# Tuning an antibody Fv against a PepSY domain-containing protein

The target is a PepSY domain-containing protein from Cyanophyceae, possibly just one domain of it: MSNPSSPTSATSAPEVGTPVDRLSDFVGARAGQAENAIQERGYRFVKADNSSGDAVYSYWQEIDTQYCVVIRTAEGRYDSIIYNGAAGNCQP

The starting Fv, numbered sequentially along each chain, is: VH: EVKLVESGGDLVKPGGSLKLSCAASGFTVSDYSMSWVRQTPDKRLEWVATIYRSGGSTYYPDSVKGRFTISRDNAKNTLYLQIDSLKSEDTAIYFCARKNLNKGMDYWGQGTSVTVSS VL: DIVMTQSPATLSVTPGDRVSLSCRASQTIIAFLHWYQQKSHESPRLLIKFASTLMSGIPSRFSGSGSGSDFTLSINSVEPEDVGVYYCQNDFRFPYTFGGGTKLEIK

Predicted complex (target, then binder):
């Protein structure tokens, strides 16, 4: 059950909390209407977390880099889109 | 230029009420989430209310829930905080603040002083 | 409620010193943490959003780091104009609590 070697992409991930420039135009967009567009930009949905009570936190993998991205949704709109480190941070 | 100006702070007795105002210019208040944050005499900051931009959902910590009401008047571009059943621990400088998408509270007013004393 | 604990309460420094201010959250907040500076007789000013991103116009001597529950604000060469109180804030979940602040003063 060997794993294929992943290509080396970047030597270091953006610091956790760094805004995701490639998705900056989705800040303010209605959740659910933009999901297909985000996927077409090379992001794969991993999971959502509703435990905060006033916001939903969704985790997306940036496919070409393997970096984890967190999108906070409040009032049905994406209000923050930031990096959350390496791929393992998307999968608890 | 984004500017926020609070007013309406006063000296009041316990059990009293005040209505604080925050006049906004340089942006439309209904396009942003708006918050009130108070600073007590010991210099601690406490978030006390938020009104979300769409729908107008409001949120409060337990320390003020049921006594404080955040609202806005879009025609006047003004945010309000109604503070009822005042207690001595409500003595503070009250700031209004704008919360921008993908940021924290990026603009703050100068504050208005509320003193609750018998 | 998420408790934000800042240390030390006060830093007395000489201009040119490198300083670090600590902020600890009682549970993970990922990087939904902001740093504010408040100078004497002024309102708070947003310095750093999401733990590490400097706001426009903030001098490059300021930096932020950390994620999860442990965060640091650093000033690599303190200037006299940096005197004030520094607050961290949980922006992860209601209620959006602030730390107690760290007062930076010049000897």

Every structure here, and every gain, loss or tie, is computed rather than measured.

## CDR-L1 and CDR-H2

The first trial is light-chain Ile30→Leu, and predicted affinity drops sharply. Ile30, in CDR-L1, only grazes target Val16, Tyr59 and Asn84. The leucine variant cannot be placed reliably on the target, so contacts cannot explain why so small a change in shape costs so much.

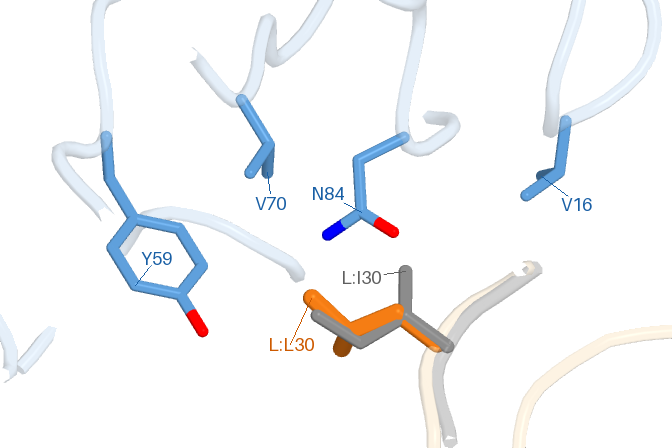
Light-chain Ile30→Leu near target Val16, Tyr59, Val70 and Asn84, with the old side chain gray, the new one orange and target residues blue. Throughout, dashed lines are the polar contacts of just the one model drawn; the text counts only contacts that most of the models share.

If heavy-chain Tyr52→Asn is made in CDR-H2, the Fv is predicted to bind better. The tyrosine hydrogen-bonds to target Asp54 and rests against target Glu75, while asparagine keeps only the Glu75 contact. The Fv shifts: heavy-chain Arg53 gains a salt bridge to Glu75, and CDR-H3 loses its packing against target Val27. The smaller side chain may allow a better overall seating. This variant becomes the parent sequence, on which the next swaps are made.

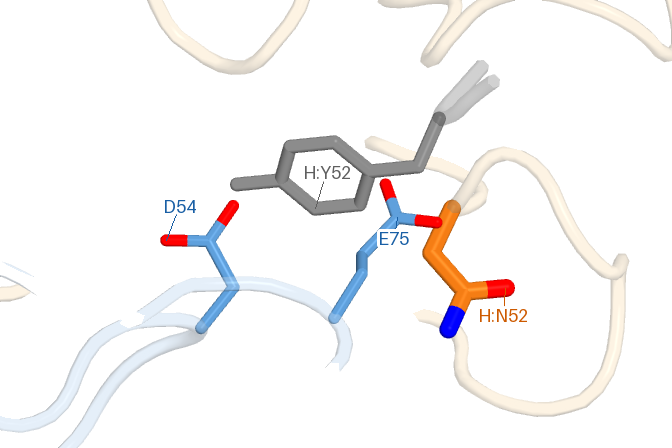
Heavy-chain Tyr52→Asn beside target Asp54 and Glu75.

## CDR-H3 and CDR-L3

Carrying heavy-chain Lys99→Arg/light-chain Tyr96→Val, the Fv has a weaker modelled interaction than the parent sequence. Either residue at heavy-chain 99 only brushes target Asp54. Tyr96 lies against that aspartate and hydrogen-bonds to its side chain and backbone, whereas valine makes no lasting contact. That loss is a plausible cause, though the swaps are not tested separately.

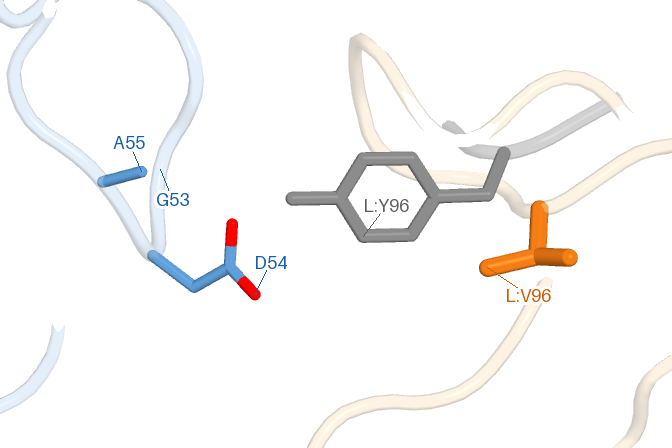
Light-chain Tyr96→Val beside target Gly53, Asp54 and Ala55.

Introduce heavy-chain Lys103→Arg and what you get is an improvement in predicted binding. The CDR-H3 lysine hardly reaches target Asp79. Arginine forms a salt bridge with target Asp54 and lies against target Arg72, despite their like charges. Its broad, flat guanidinium group probably suits a spot that offers both a carboxylate and a surface to pack against. The swap joins the parent sequence.

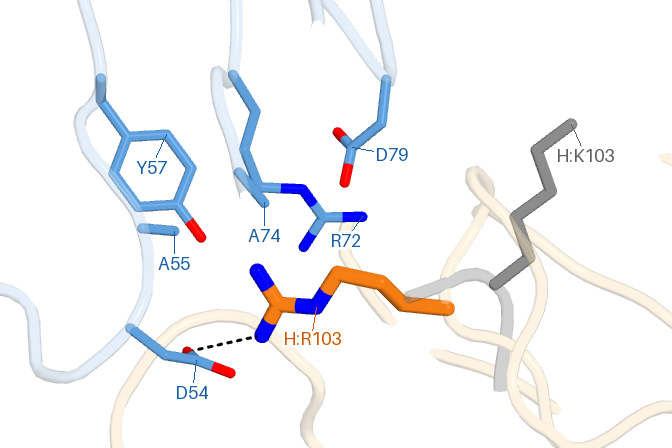
Heavy-chain Lys103→Arg among target Asp54, Tyr57, Arg72, Ala74 and Asp79.

For the heavy-chain Leu101→Pro variant, the interface is predicted to bind about as before. Leucine rests on target Arg77 and Asp79, and proline gives up that packing, which suggests it is worth little on balance. The parent sequence is unchanged.

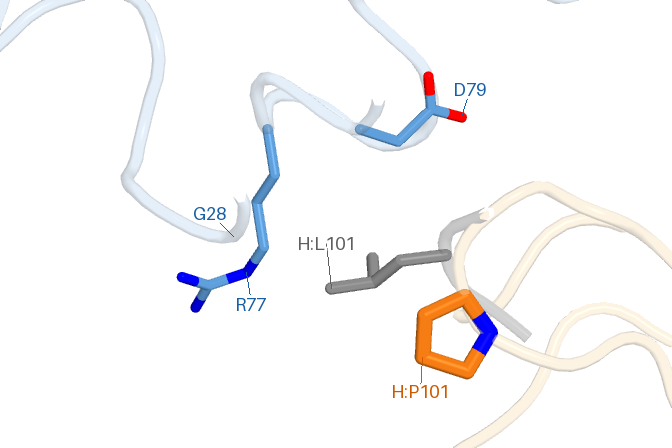
Heavy-chain Leu101→Pro near target Gly28, Arg77 and Asp79.

Assuming the Fv acquires light-chain Phe92→Val, the complex is expected to be far less stable. Both residues touch target Tyr57 and make a backbone hydrogen bond with it. Next door in CDR-L3, however, light-chain Arg93 loses its salt bridge to target Asp49 and its hydrogen bond to target Ser51. The aromatic ring may position this loop in a way that a small, branched valine cannot.

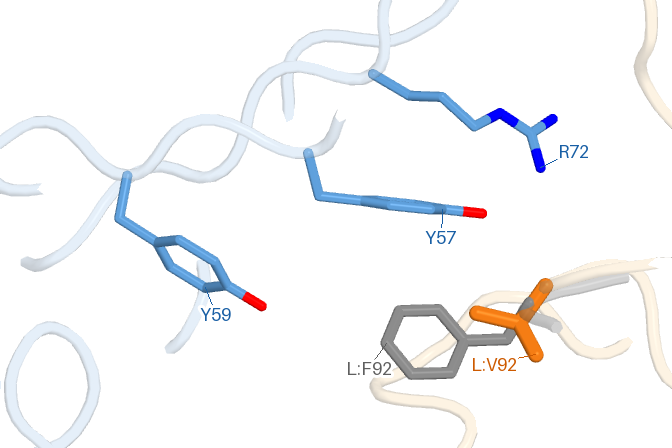
Light-chain Phe92→Val beside target Tyr57, Tyr59 and Arg72.

Predicted affinity for the heavy-chain Arg103→Tyr/light-chain Tyr96→Phe variant falls steeply. Both original residues engage target Asp54, the arginine through a salt bridge and the tyrosine through a hydrogen bond and packing. Neither replacement holds any steady contact. Taking a positive charge and a hydroxyl away from the same carboxylate is the likely problem.

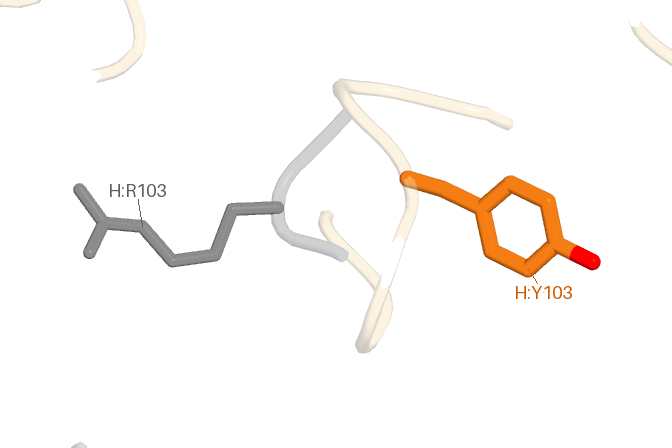
Heavy-chain Arg103→Tyr, with the old binder laid onto the new pose and no target residue close enough to draw.

## Heavy-chain position 59 in CDR-H2

If heavy-chain Tyr59→Gly is made, the Fv is predicted to bind about equally well. The ring leans on target Asp54, and glycine has no side chain to replace it, so that packing appears dispensable. The parent sequence keeps its tyrosine.

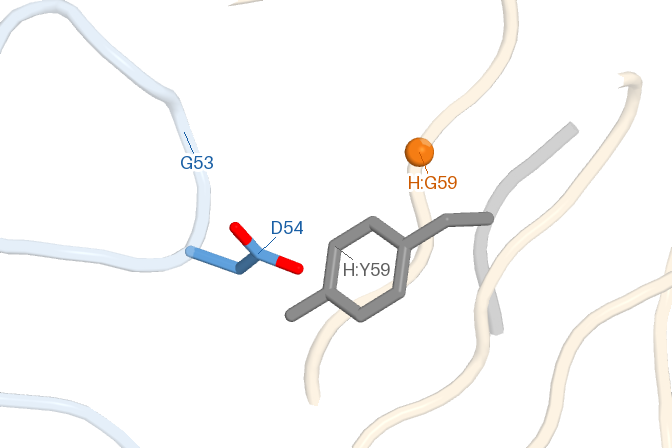
Heavy-chain Tyr59→Gly beside target Gly53 and Asp54.

With heavy-chain Tyr59→Glu, the modelled interaction is much weaker than that of the parent sequence. Glutamate also loses the packing on target Asp54, but glycine shows that this alone is tolerated. The better inference is repulsion from a new negative charge near the aspartate.

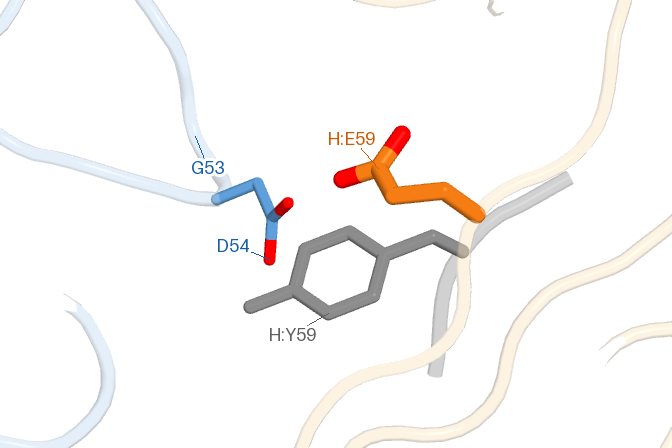
Heavy-chain Tyr59→Glu beside target Gly53 and Asp54.

## Around target Asp79 and Arg72

Introduce heavy-chain Leu101→Pro/Gly104→Val and predicted binding improves. Proline trades leucine's packing for a faint touch on target Val27 and Asp79, and position 104 has no steady target contact before or after. Between them, heavy-chain Arg103 leaves target Arg72, settles against target Ala74 and Asp79, and adds a salt bridge to Asp79.

Proline alone is neutral on the same parent sequence, so valine makes the difference, by itself or in concert with proline. Replacing a flexible glycine may shape CDR-H3 so that the arginine is better placed. Both swaps are carried forward.

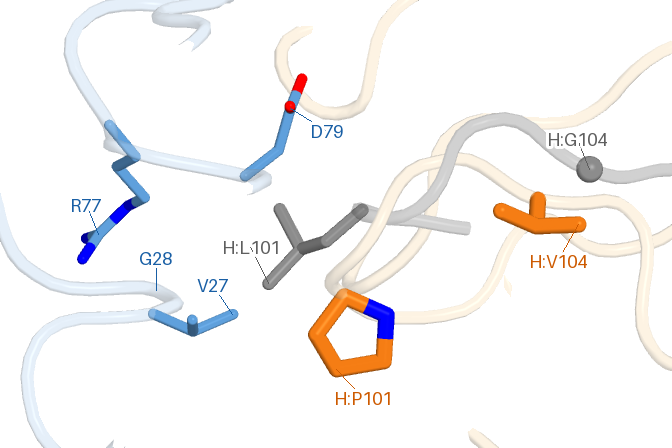
Heavy-chain Leu101→Pro/Gly104→Val with target Val27, Gly28, Arg77 and Asp79.

For the light-chain Asp91→Glu variant, the interface is predicted to bind far worse. Either acid forms a salt bridge and a backbone hydrogen bond with target Arg72. Elsewhere, light-chain Phe50 comes away from target Ile82, while light-chain Phe94 meets target Gly53 and Asp54. These contacts do not readily explain so large a drop, though the extra methylene may strain a closely spaced charge pair.

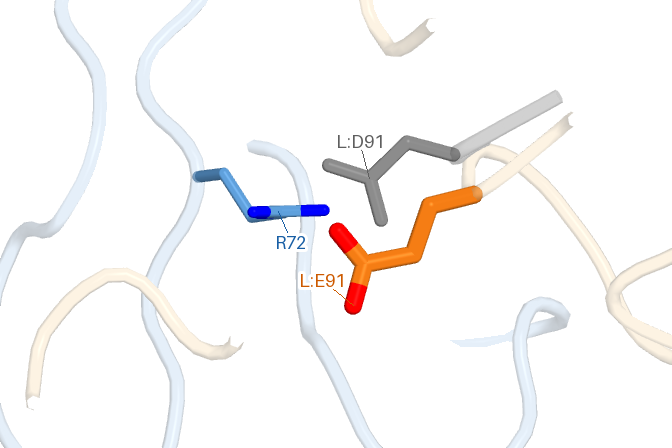
Light-chain Asp91→Glu beside target Arg72.

## Light-chain position 96 and surrounding loops

Should the Fv acquire light-chain Ala31→Lys/Tyr96→Pro, the complex is expected to be much less stable. In the parent sequence, Ala31 sits against target Val16 and Tyr96 hydrogen-bonds to target Asp54. The variant has no trustworthy modelled arrangement. A long, charged lysine may fit poorly beside valine, and proline may distort CDR-L3, but both ideas are conjecture.

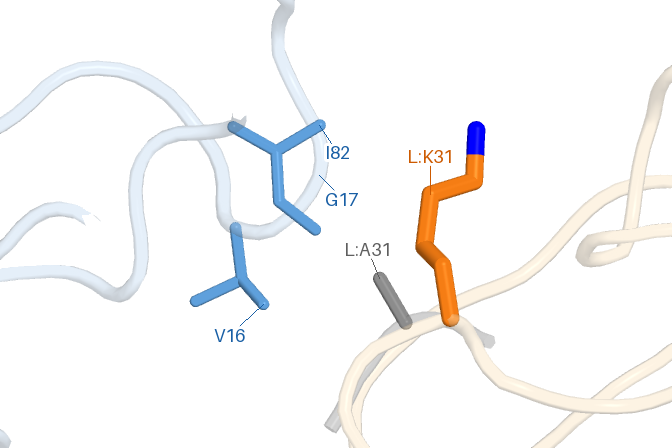
Light-chain Ala31→Lys near target Val16, Gly17 and Ile82.

Predicted affinity for the light-chain Phe92→Tyr/Tyr96→Phe variant stays about the same. Tyr92 preserves the packing and backbone hydrogen bond with target Tyr57, while Phe96 loses the hydrogen bond to target Asp54 and only skims it. Unless the swaps offset each other, the hydroxyl at 96 is expendable here. That makes the loss of heavy-chain Arg103 the stronger suspect in the earlier trial with Phe96. Neither swap is kept.

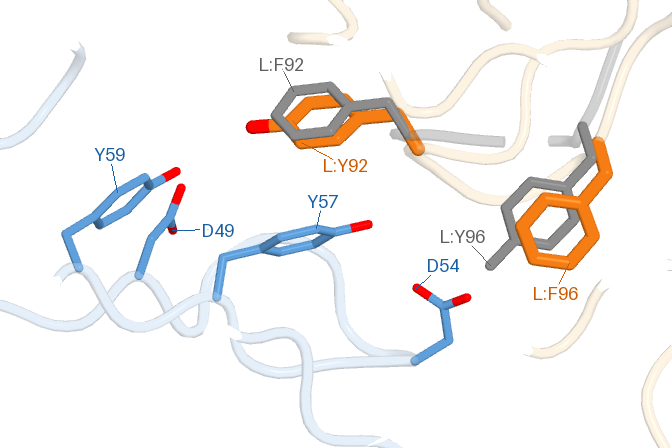
Light-chain Phe92→Tyr/Tyr96→Phe with target Asp49, Asp54, Tyr57 and Tyr59.

If heavy-chain Asn102→Lys/light-chain Tyr96→Asn is made, the Fv is predicted to bind far worse. Lysine retains the backbone hydrogen bond to target Arg72 and reaches target Val27, but lacks asparagine's hydrogen bond to the backbone of target Asp79. The short light-chain Asn96 no longer holds target Asp54, and light-chain Arg93 loses its salt bridge to target Asp49. Either swap, or both, could be responsible.

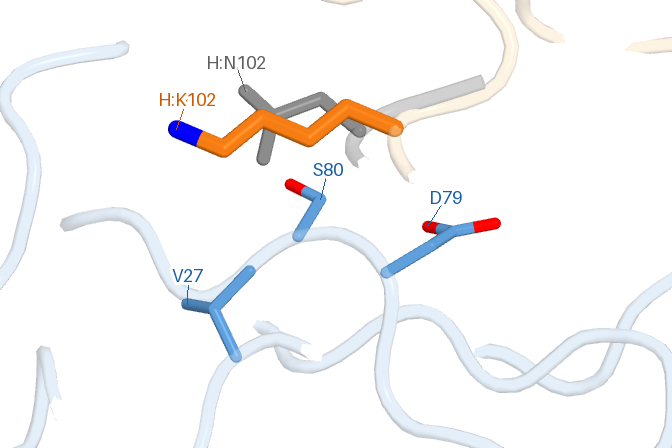
Heavy-chain Asn102→Lys near target Val27, Asp79 and Ser80.

## Around target Glu75 and Tyr57

Carrying heavy-chain Ser33→Tyr in CDR-H1, the Fv roughly matches the parent sequence in modelled binding. Serine scarcely reaches target Glu75. The longer tyrosine hydrogen-bonds to it, as heavy-chain Asn52 and Ser57 now do, but heavy-chain Arg53 loses its backbone hydrogen bond there. New hydrogen bonds to a carboxylate may do little more than replace those it made with water. The swap is not kept.

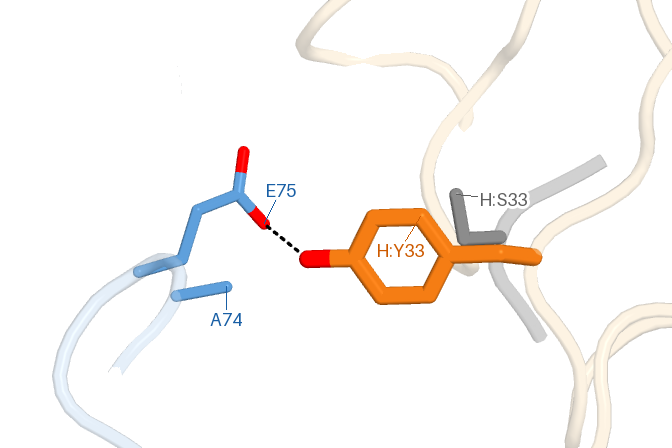
Heavy-chain Ser33→Tyr beside target Ala74 and Glu75.

Introduce light-chain Ile30→Leu/Phe92→Leu and what you get is a decline in predicted binding. Position 30 stays marginal, now brushing target Tyr59, Val70 and Asn84. Leu92 keeps the contacts with target Tyr57, but the salt bridge from light-chain Arg93 to target Asp49 disappears, as it does with valine at 92. This fits a preference for a ring there, although Leu30 is unfavorable alone in the starting Fv and may contribute.

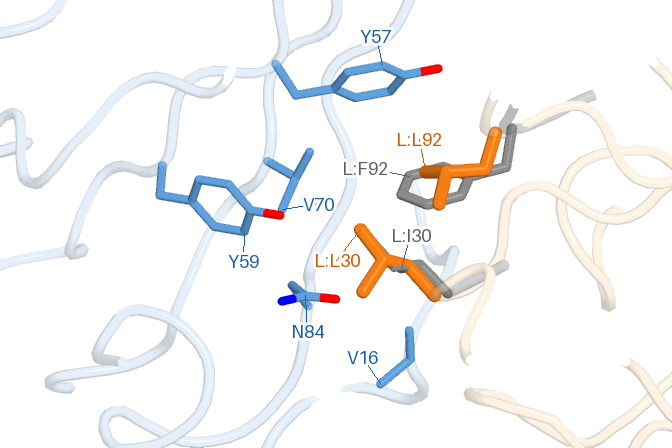
Light-chain Ile30→Leu/Phe92→Leu with target Val16, Tyr57, Tyr59, Val70 and Asn84.

## The whole interface

The best design carries heavy-chain Tyr52→Asn/Leu101→Pro/Lys103→Arg/Gly104→Val with the original light chain. Its interface is modelled with confidence, and it is predicted to bind far better than the starting Fv.

Its sequence is: VH: EVKLVESGGDLVKPGGSLKLSCAASGFTVSDYSMSWVRQTPDKRLEWVATINRSGGSTYYPDSVKGRFTISRDNAKNTLYLQIDSLKSEDTAIYFCARKNPNRVMDYWGQGTSVTVSS VL: DIVMTQSPATLSVTPGDRVSLSCRASQTIIAFLHWYQQKSHESPRLLIKFASTLMSGIPSRFSGSGSGSDFTLSINSVEPEDVGVYYCQNDFRFPYTFGGGTKLEIK

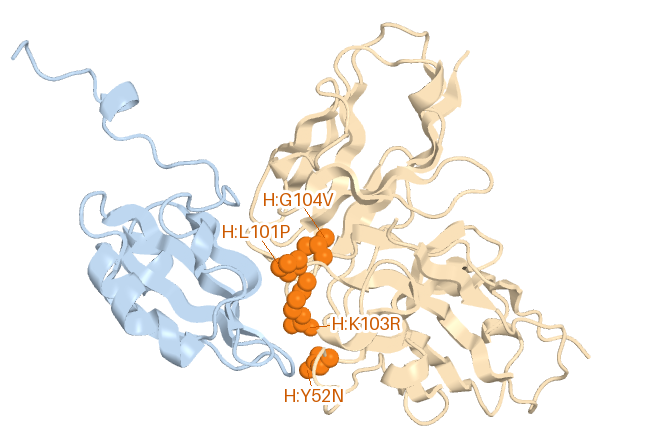
The final complex, with the target pale blue, the Fv pale orange and side chains that differ from the start as orange spheres.

The predictions favor a binder that complements the charges on target Asp54, Arg72 and Asp79. That means arginine at heavy-chain 103 bridging the aspartates, supported by Pro101 and Val104 together, and aspartate at light-chain 91 facing Arg72. Heavy-chain Asn102 adds hydrogen bonds alongside, though its worth is never isolated. Near target Glu75, heavy-chain 52 does better as asparagine than as tyrosine.

On the light chain, the predictions favor aromatic rings at 92, against target Tyr57, and probably at 96, near target Asp54, where the evidence comes only from paired swaps. Light-chain Phe32 and Phe50 cover the target strands around Val70 and Ile82 but are untested.

The swaps to avoid are glutamate at heavy-chain 59, a longer acid at light-chain 91, leucine at light-chain 30 and smaller, non-aromatic residues at light-chain 92 or 96. An added hydrogen bond from heavy-chain 33 to target Glu75 brings no predicted benefit.